An exposed phenylalanine is the most distinctive residue of this site. It sits on a strand of the target, a CENP-V/GFA domain-containing protein, and in the starting model it meets two loops of the binder. Around it lie a tryptophan, a proline and several charged residues, so the surface asks for both greasy and charged partners. The binder is a nanobody, and both chains are numbered sequentially.

Target sequence: MTTTVTGSCLCGAVRYEVTGEAERFYHCHCQRCRKATGTGHASNLFITPHTAIRWLQGEALLGFYKVPEAERFFNSFCQRCGGPMPRVVPELDGVLIPAGSLDSPSPLPAQARIFWDSRAEWSCSDDLPAFAEYPPGV

Starting binder sequence: EVQLVESGGGLVQAGGSLGLSCSASGLTFIILLMGWYRQAPGKQREFVARITLEGRTKYADTVKGRFTISRDNAKNTVYLQMNSLKPEDTAVYYCSSTTQSGSDYWGQGTLVTVSS

The structures and the outcomes below are all computed; none has been measured.

The central phenylalanine is the target's Phe64, touched at the start by the binder's Phe29 (CDR1) and Gln100 (CDR3). The binder's Leu32 and Leu33 lie against Pro90, with Leu32 also reaching Phe74. In CDR2, Arg50 and Arg56 form salt bridges with Glu91, and Glu54 forms one with Lys66. In CDR3, Asp104 hydrogen-bonds to His50.

### Trial 1: G102Y

The change G102Y is made to the starting design, and it is far inferior by the score. The starting design stays the running best. Gly102, in CDR3, makes only slight contact with the target's His50 and Val88. The model gives no dependable placement for Tyr102, so its contacts cannot be read. Glycine has no side chain, and a likely reason for the result is that a bulky one has little room here.

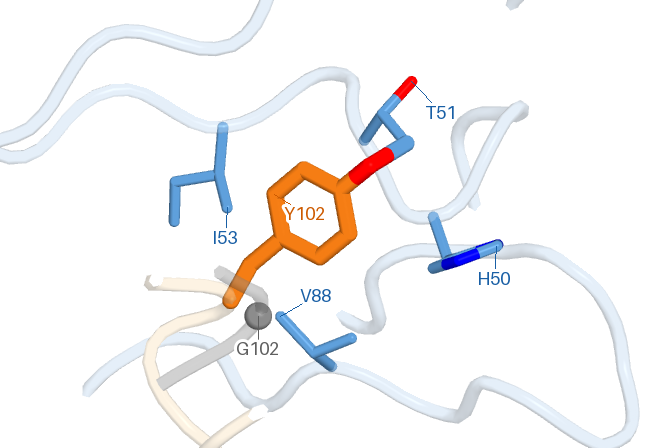
G102Y in close-up, with the old residue gray, the new side chain orange and the target's His50, Thr51, Ile53 and Val88 blue. In every panel, a dashed line is a polar contact in that particular model; the text counts only contacts that most of the models share.

### Trial 2: F29W + T52S

With F29W and T52S made together, predicted binding is improved, and both changes are carried forward. In CDR1, Phe29 lay against the target's Glu59 and Phe64; Trp29 keeps Glu59 and meets Leu62 instead of Phe64. In CDR2, Thr52 rested on Glu91, while the smaller Ser52 only grazes it. Elsewhere, Leu32 gains Val88, and Glu54 gains Glu71 but comes near the like-charged Glu91. Ser101 loses its packing against Glu59. Tryptophan's larger aromatic surface may help on this partly greasy patch, but the trial cannot separate its effect from that of serine.

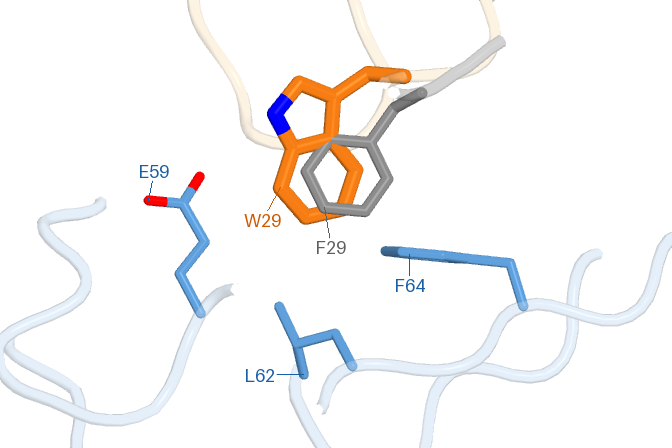
F29W in close-up, beside the target's Glu59, Leu62 and Phe64.

### Trial 3: G102L

G102L is predicted to diminish binding greatly, so the running best is kept. In it, Gly102 lies at the edge of contact with the target's His50, Thr51, Ile53 and Val88. Leu102 cannot be placed with confidence. Leucine is greasy where tyrosine carries a hydroxyl, yet both fare badly, which again suggests that bulk is the problem.

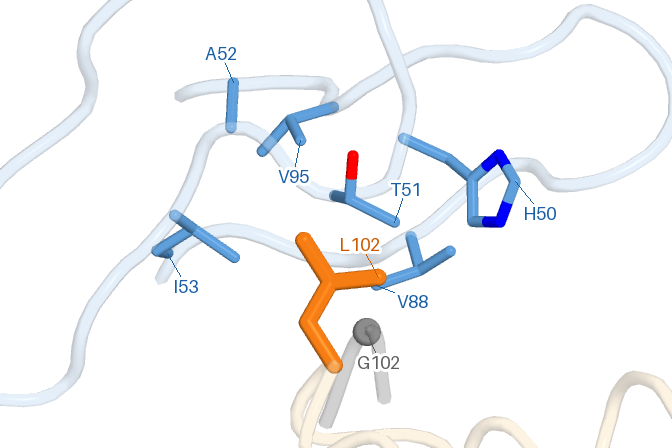
G102L in close-up, near the target's His50, Thr51, Ala52, Ile53, Val88 and Val95.

### Trial 4: S101T

By the score, S101T is superior, and Thr101 joins the running best. Ser101, in CDR3, holds the target's Trp55 through a hydrogen bond from its own backbone. Thr101 keeps that bond, and it also hydrogen-bonds to Glu59 and packs against it. Threonine keeps serine's hydroxyl and adds a methyl group, which probably gives it a little more surface to bury.

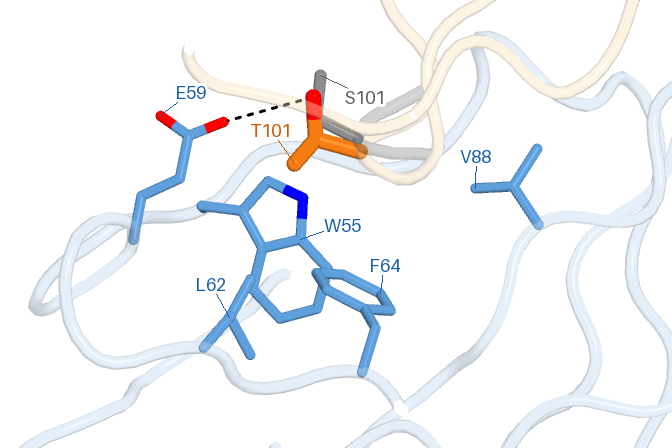
S101T in close-up, with the target's Trp55, Glu59, Leu62, Phe64 and Val88.

### Trial 5: E54Y

Predicted binding is essentially unchanged by E54Y, and the running best keeps Glu54. That CDR2 glutamate contacts the target's Lys66 and Glu71 and forms a salt bridge with Lys66, though it sits near Glu91, which is also negative. Tyr54 gives up the salt bridge and the like charge together. It touches Lys66, Ala70, Glu71 and Arg72, and its side chain hydrogen-bonds to the backbone of Val67 and Phe73. Leu53 gains Phe64, while Thr101 loses its hydrogen bond to Glu59. The gains and losses may roughly cancel.

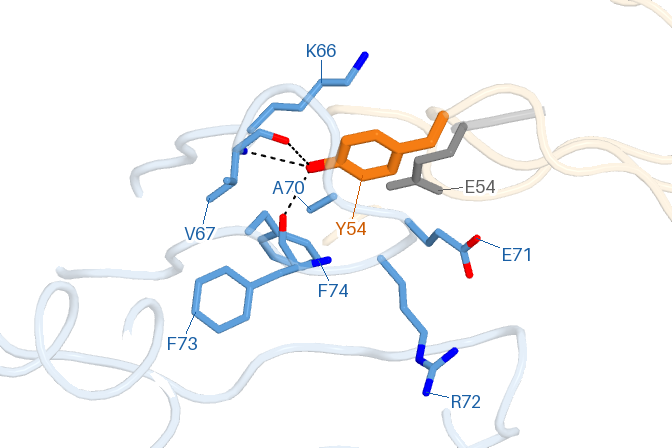
E54Y in close-up, among the target's Lys66, Val67, Ala70, Glu71, Arg72, Phe73 and Phe74.

### Trial 6: L33R

L33R is predicted to diminish binding, and Leu33 stays in the running best. This CDR1 leucine rests on the target's Pro90. Arg33 still does, and its side chain adds a hydrogen bond to the backbone of Pro90. Other gains appear: Trp29 bonds to the backbone of Glu59, Gln100 to that of Gly63, and Leu32 touches Phe64. Against these, Ser52 loses Glu91, Glu54 moves away from Glu91, and Thr101 loses its hydrogen bond to Glu59. The contacts alone do not settle the matter, but a charged side chain plausibly suits greasy Pro90 less well than leucine does.

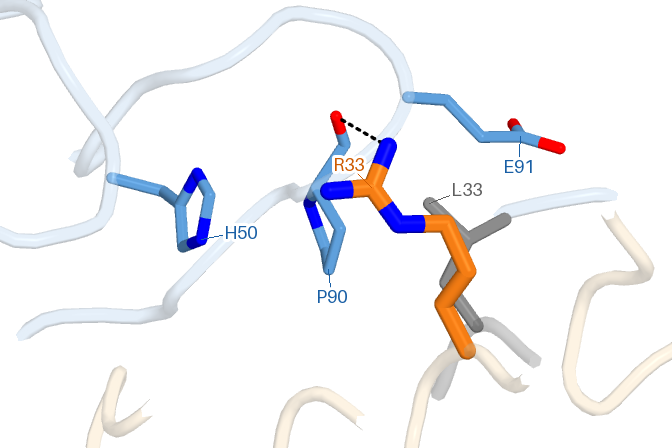
L33R in close-up, with the target's His50, Pro90 and Glu91.

### Trial 7: L53K + T101F

The pair L53K and T101F is far inferior by the score, and neither change is kept. In the running best, Leu53 (CDR2) lies against the target's Lys66, while Thr101 holds Trp55 through its backbone and Glu59 through a hydrogen bond and packing. Neither new side chain has a trustworthy position in the model. Lysine would bring positive charge towards the positive Lys66, a possible cause, but the trial cannot say which change does the harm.

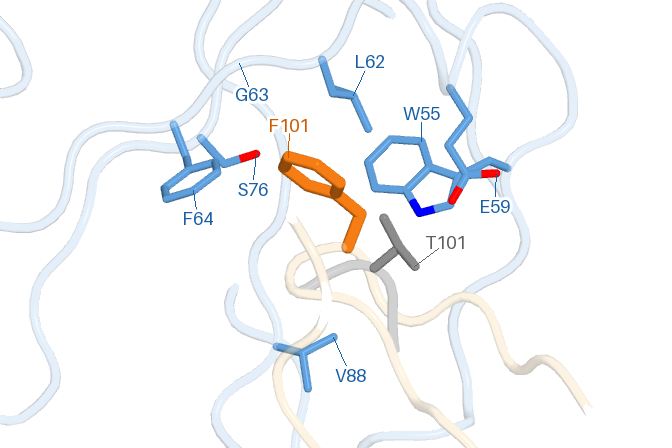
T101F in close-up, around the target's Trp55, Glu59, Leu62, Gly63, Phe64, Ser76 and Val88.

### Trial 8: S52L

Predicted binding is reduced by S52L, so Ser52 remains. Serine and leucine both touch the target's Glu91. The visible difference is next door, where Glu54 loses its contact and salt bridge with Lys66, along with its closeness to Glu91. Leucine is larger and greasy, and probably a poorer neighbor for a charged glutamate than small, polar serine.

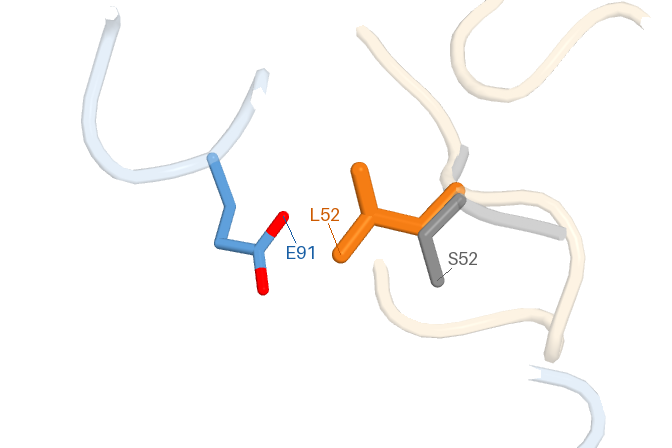
S52L in close-up, facing the target's Glu91.

### Trial 9: G102L

G102L is tried again, now beside Thr101 instead of Ser101, and is again predicted to diminish binding greatly. The running best does not change. Gly102 still skims the target's His50, Thr51 and Val88, and Leu102 again has no reliable placement. The threonine next to it does not appear to make room for a larger residue.

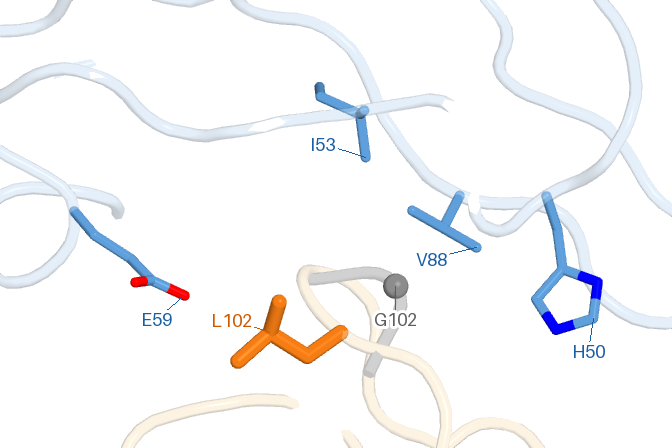
G102L beside Thr101 in close-up, with the target's His50, Ile53, Glu59 and Val88.

### Trial 10: L32T

L32T is inferior by the score, and Leu32 is retained. This CDR1 leucine covers the target's Phe74 and Pro90. Thr32 loses Phe74 and keeps only a faint touch on Pro90. Threonine is shorter and more polar, so it likely buries less greasy surface.

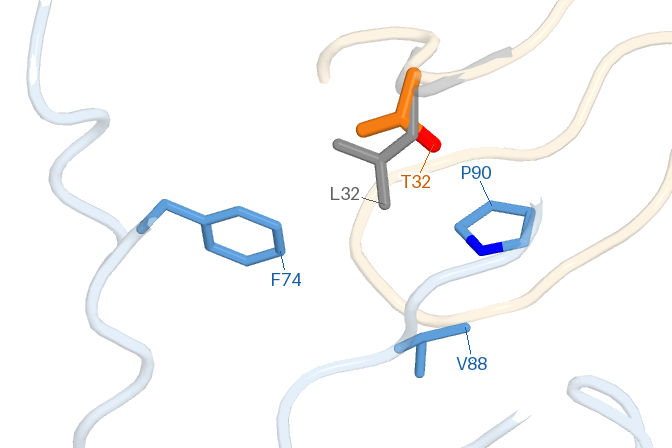
L32T in close-up, by the target's Phe74, Val88 and Pro90.

### Trial 11: G102R

With G102R, predicted binding is greatly reduced, and glycine stays. Gly102 has the same slight contacts with the target's His50, Thr51 and Val88 as before, and Arg102 cannot be placed confidently. Aromatic, greasy and charged side chains have now all fared badly here, and what they share is size.

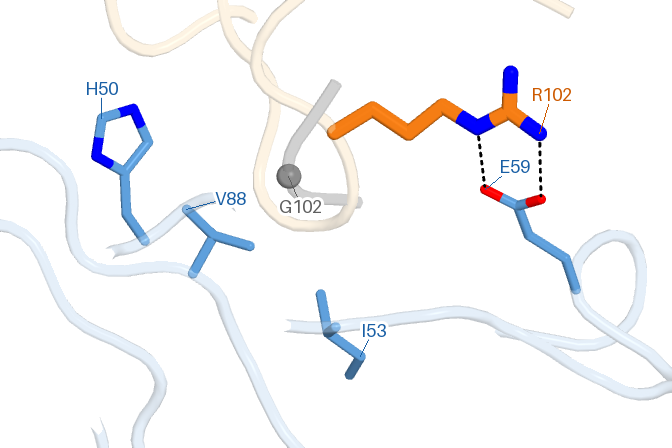
G102R in close-up, near the target's His50, Ile53, Glu59 and Val88.

### Trial 12: L33H + T101I

L33H and T101I together are predicted to diminish binding, and both are dropped. His33 keeps leucine's contact with the target's Pro90 and adds contact and a hydrogen bond with Glu91. Ile101 keeps the backbone hydrogen bond to Trp55 and packs there, but loses both the hydrogen bond and the packing with Glu59. Ser52 also loses Glu91. Isoleucine has no hydroxyl to offer Glu59, which may matter, though the two changes are not separated.

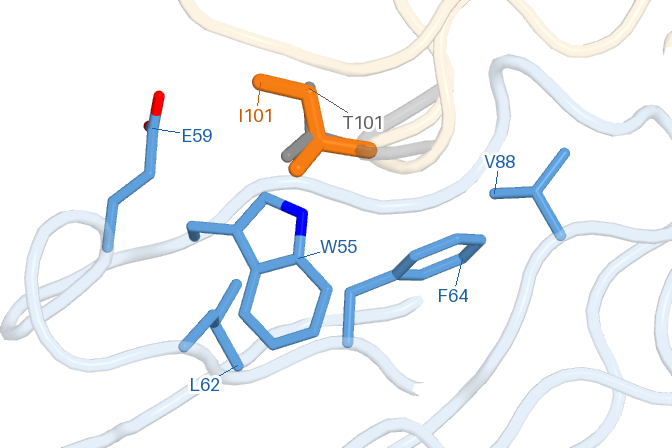
T101I in close-up, with the target's Trp55, Glu59, Leu62, Phe64 and Val88.

### Trial 13: S52T + T98L

The combination of S52T and T98L is inferior by the score, leaving the running best as it was. Thr52 touches the target's Glu91 just as Ser52 did. In CDR3, Thr98 rests on Pro90, and Leu98 keeps that contact while adding His50. Glu54 is no longer close to Glu91. Nothing in these contacts explains the loss, and neither change can be singled out.

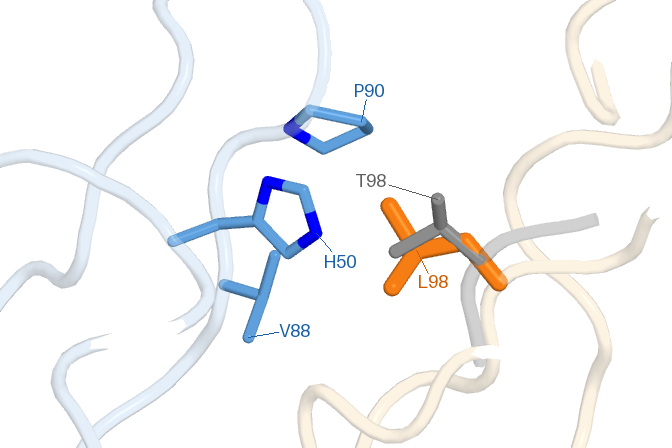
T98L in close-up, against the target's His50, Val88 and Pro90.

### Trial 14: S52D + R56Q

For S52D and R56Q together, predicted binding is greatly reduced, and neither is carried forward. Asp52 gains a salt bridge with the target's Arg72 but sits near the like-charged Glu91. Arg56 had a salt bridge with Glu91, packing against Glu71 and Arg72, and a side-chain hydrogen bond to the backbone of Glu71. Gln56 has only a hydrogen bond to Arg72. Glu54 also loses its packing on Lys66. The likely trouble is charge, with a negative added and a positive removed beside Glu91.

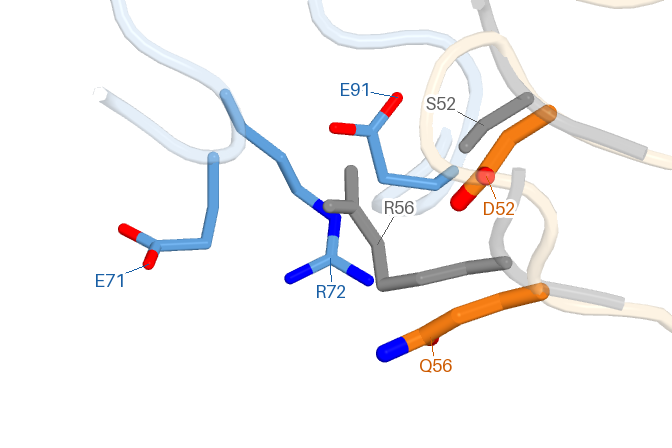
R56Q and S52D in close-up, with the target's Glu71, Arg72 and Glu91.

### Trial 15: Q100V

Q100V is predicted to boost binding, and Val100 enters the running best. Both Gln100 and Val100, in CDR3, lie against the target's Phe64, while Ser52 loses its contact with Glu91. Since the main partner is the same, the gain may come from a greasy side chain suiting the phenylalanine better than a polar one.

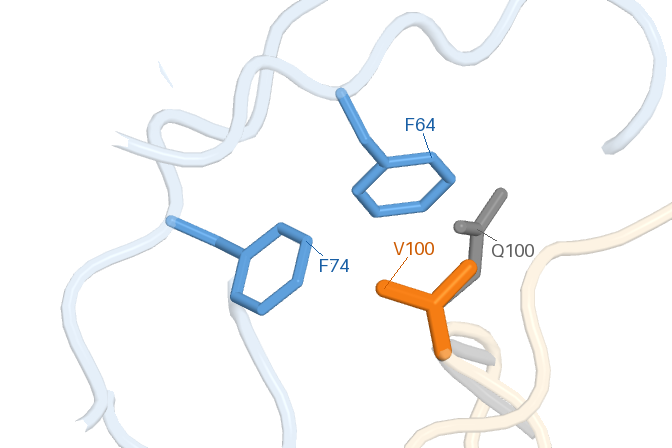
Q100V in close-up, by the target's Phe64 and Phe74.

### Trial 16: L32F

L32F is far inferior by the score, and Leu32 stays. Leucine covers the target's Phe74 and Pro90, whereas Phe32 has no dependable position. The smaller threonine also fared worse here, so leucine's size and greasiness together may be what fits.

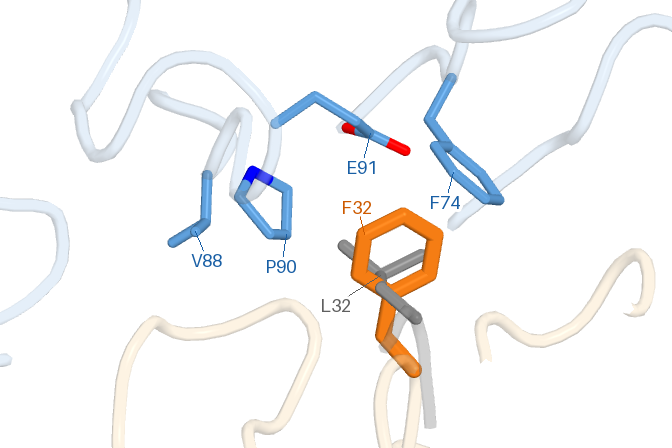
L32F in close-up, among the target's Phe74, Val88, Pro90 and Glu91.

### The overall best

The best design is the one reached in trial 15, which carries F29W, T52S, S101T and Q100V. Its predicted binding is far better than that of the start, and its modelled interface is held with moderate confidence.

Best binder sequence: EVQLVESGGGLVQAGGSLGLSCSASGLTWIILLMGWYRQAPGKQREFVARISLEGRTKYADTVKGRFTISRDNAKNTVYLQMNSLKPEDTAVYYCSSTTVTGSDYWGQGTLVTVSS

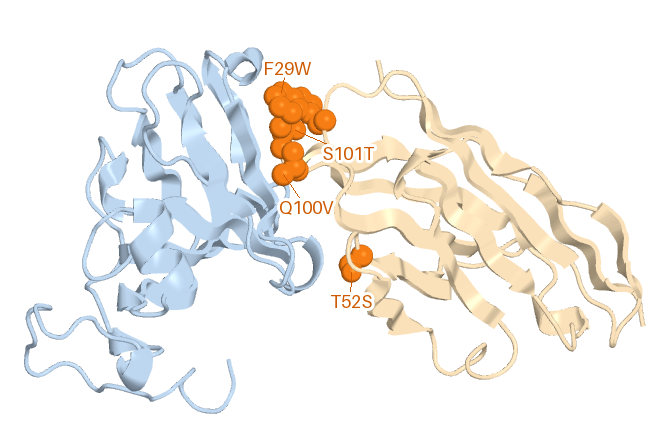
The whole final complex, with the target pale blue, the binder pale orange and the side chains that differ from the start as orange spheres.

### What this target wants from a binder

The predictions favor greasy side chains over the target's Phe64, Phe74 and Pro90. Leucine is preferred at 32, where both a smaller and a larger residue do worse, and at 33, where arginine does worse alone and histidine does worse in a pair. Valine is favored over glutamine at 100. Tryptophan at 29 is promising, but it arrived together with T52S.

Around the charged residues, the predictions favor matching opposite charges. Arg56 pairs with Glu91 and is worth keeping, although its loss was tested only alongside S52D. Glu54 pairs with Lys66, but tyrosine does about as well. A small serine at 52 is preferred to leucine; threonine and aspartate there were tried only in losing pairs.

In CDR3, Thr101 is favored for reaching Glu59 while its backbone holds Trp55. Asp104, never varied, hydrogen-bonds to His50. Gly102 is best left alone, since every larger side chain tried there is predicted to weaken binding greatly. Also to be avoided, with less certainty because each was tried only in a pair, are lysine at 53, phenylalanine or isoleucine at 101, and leucine at 98.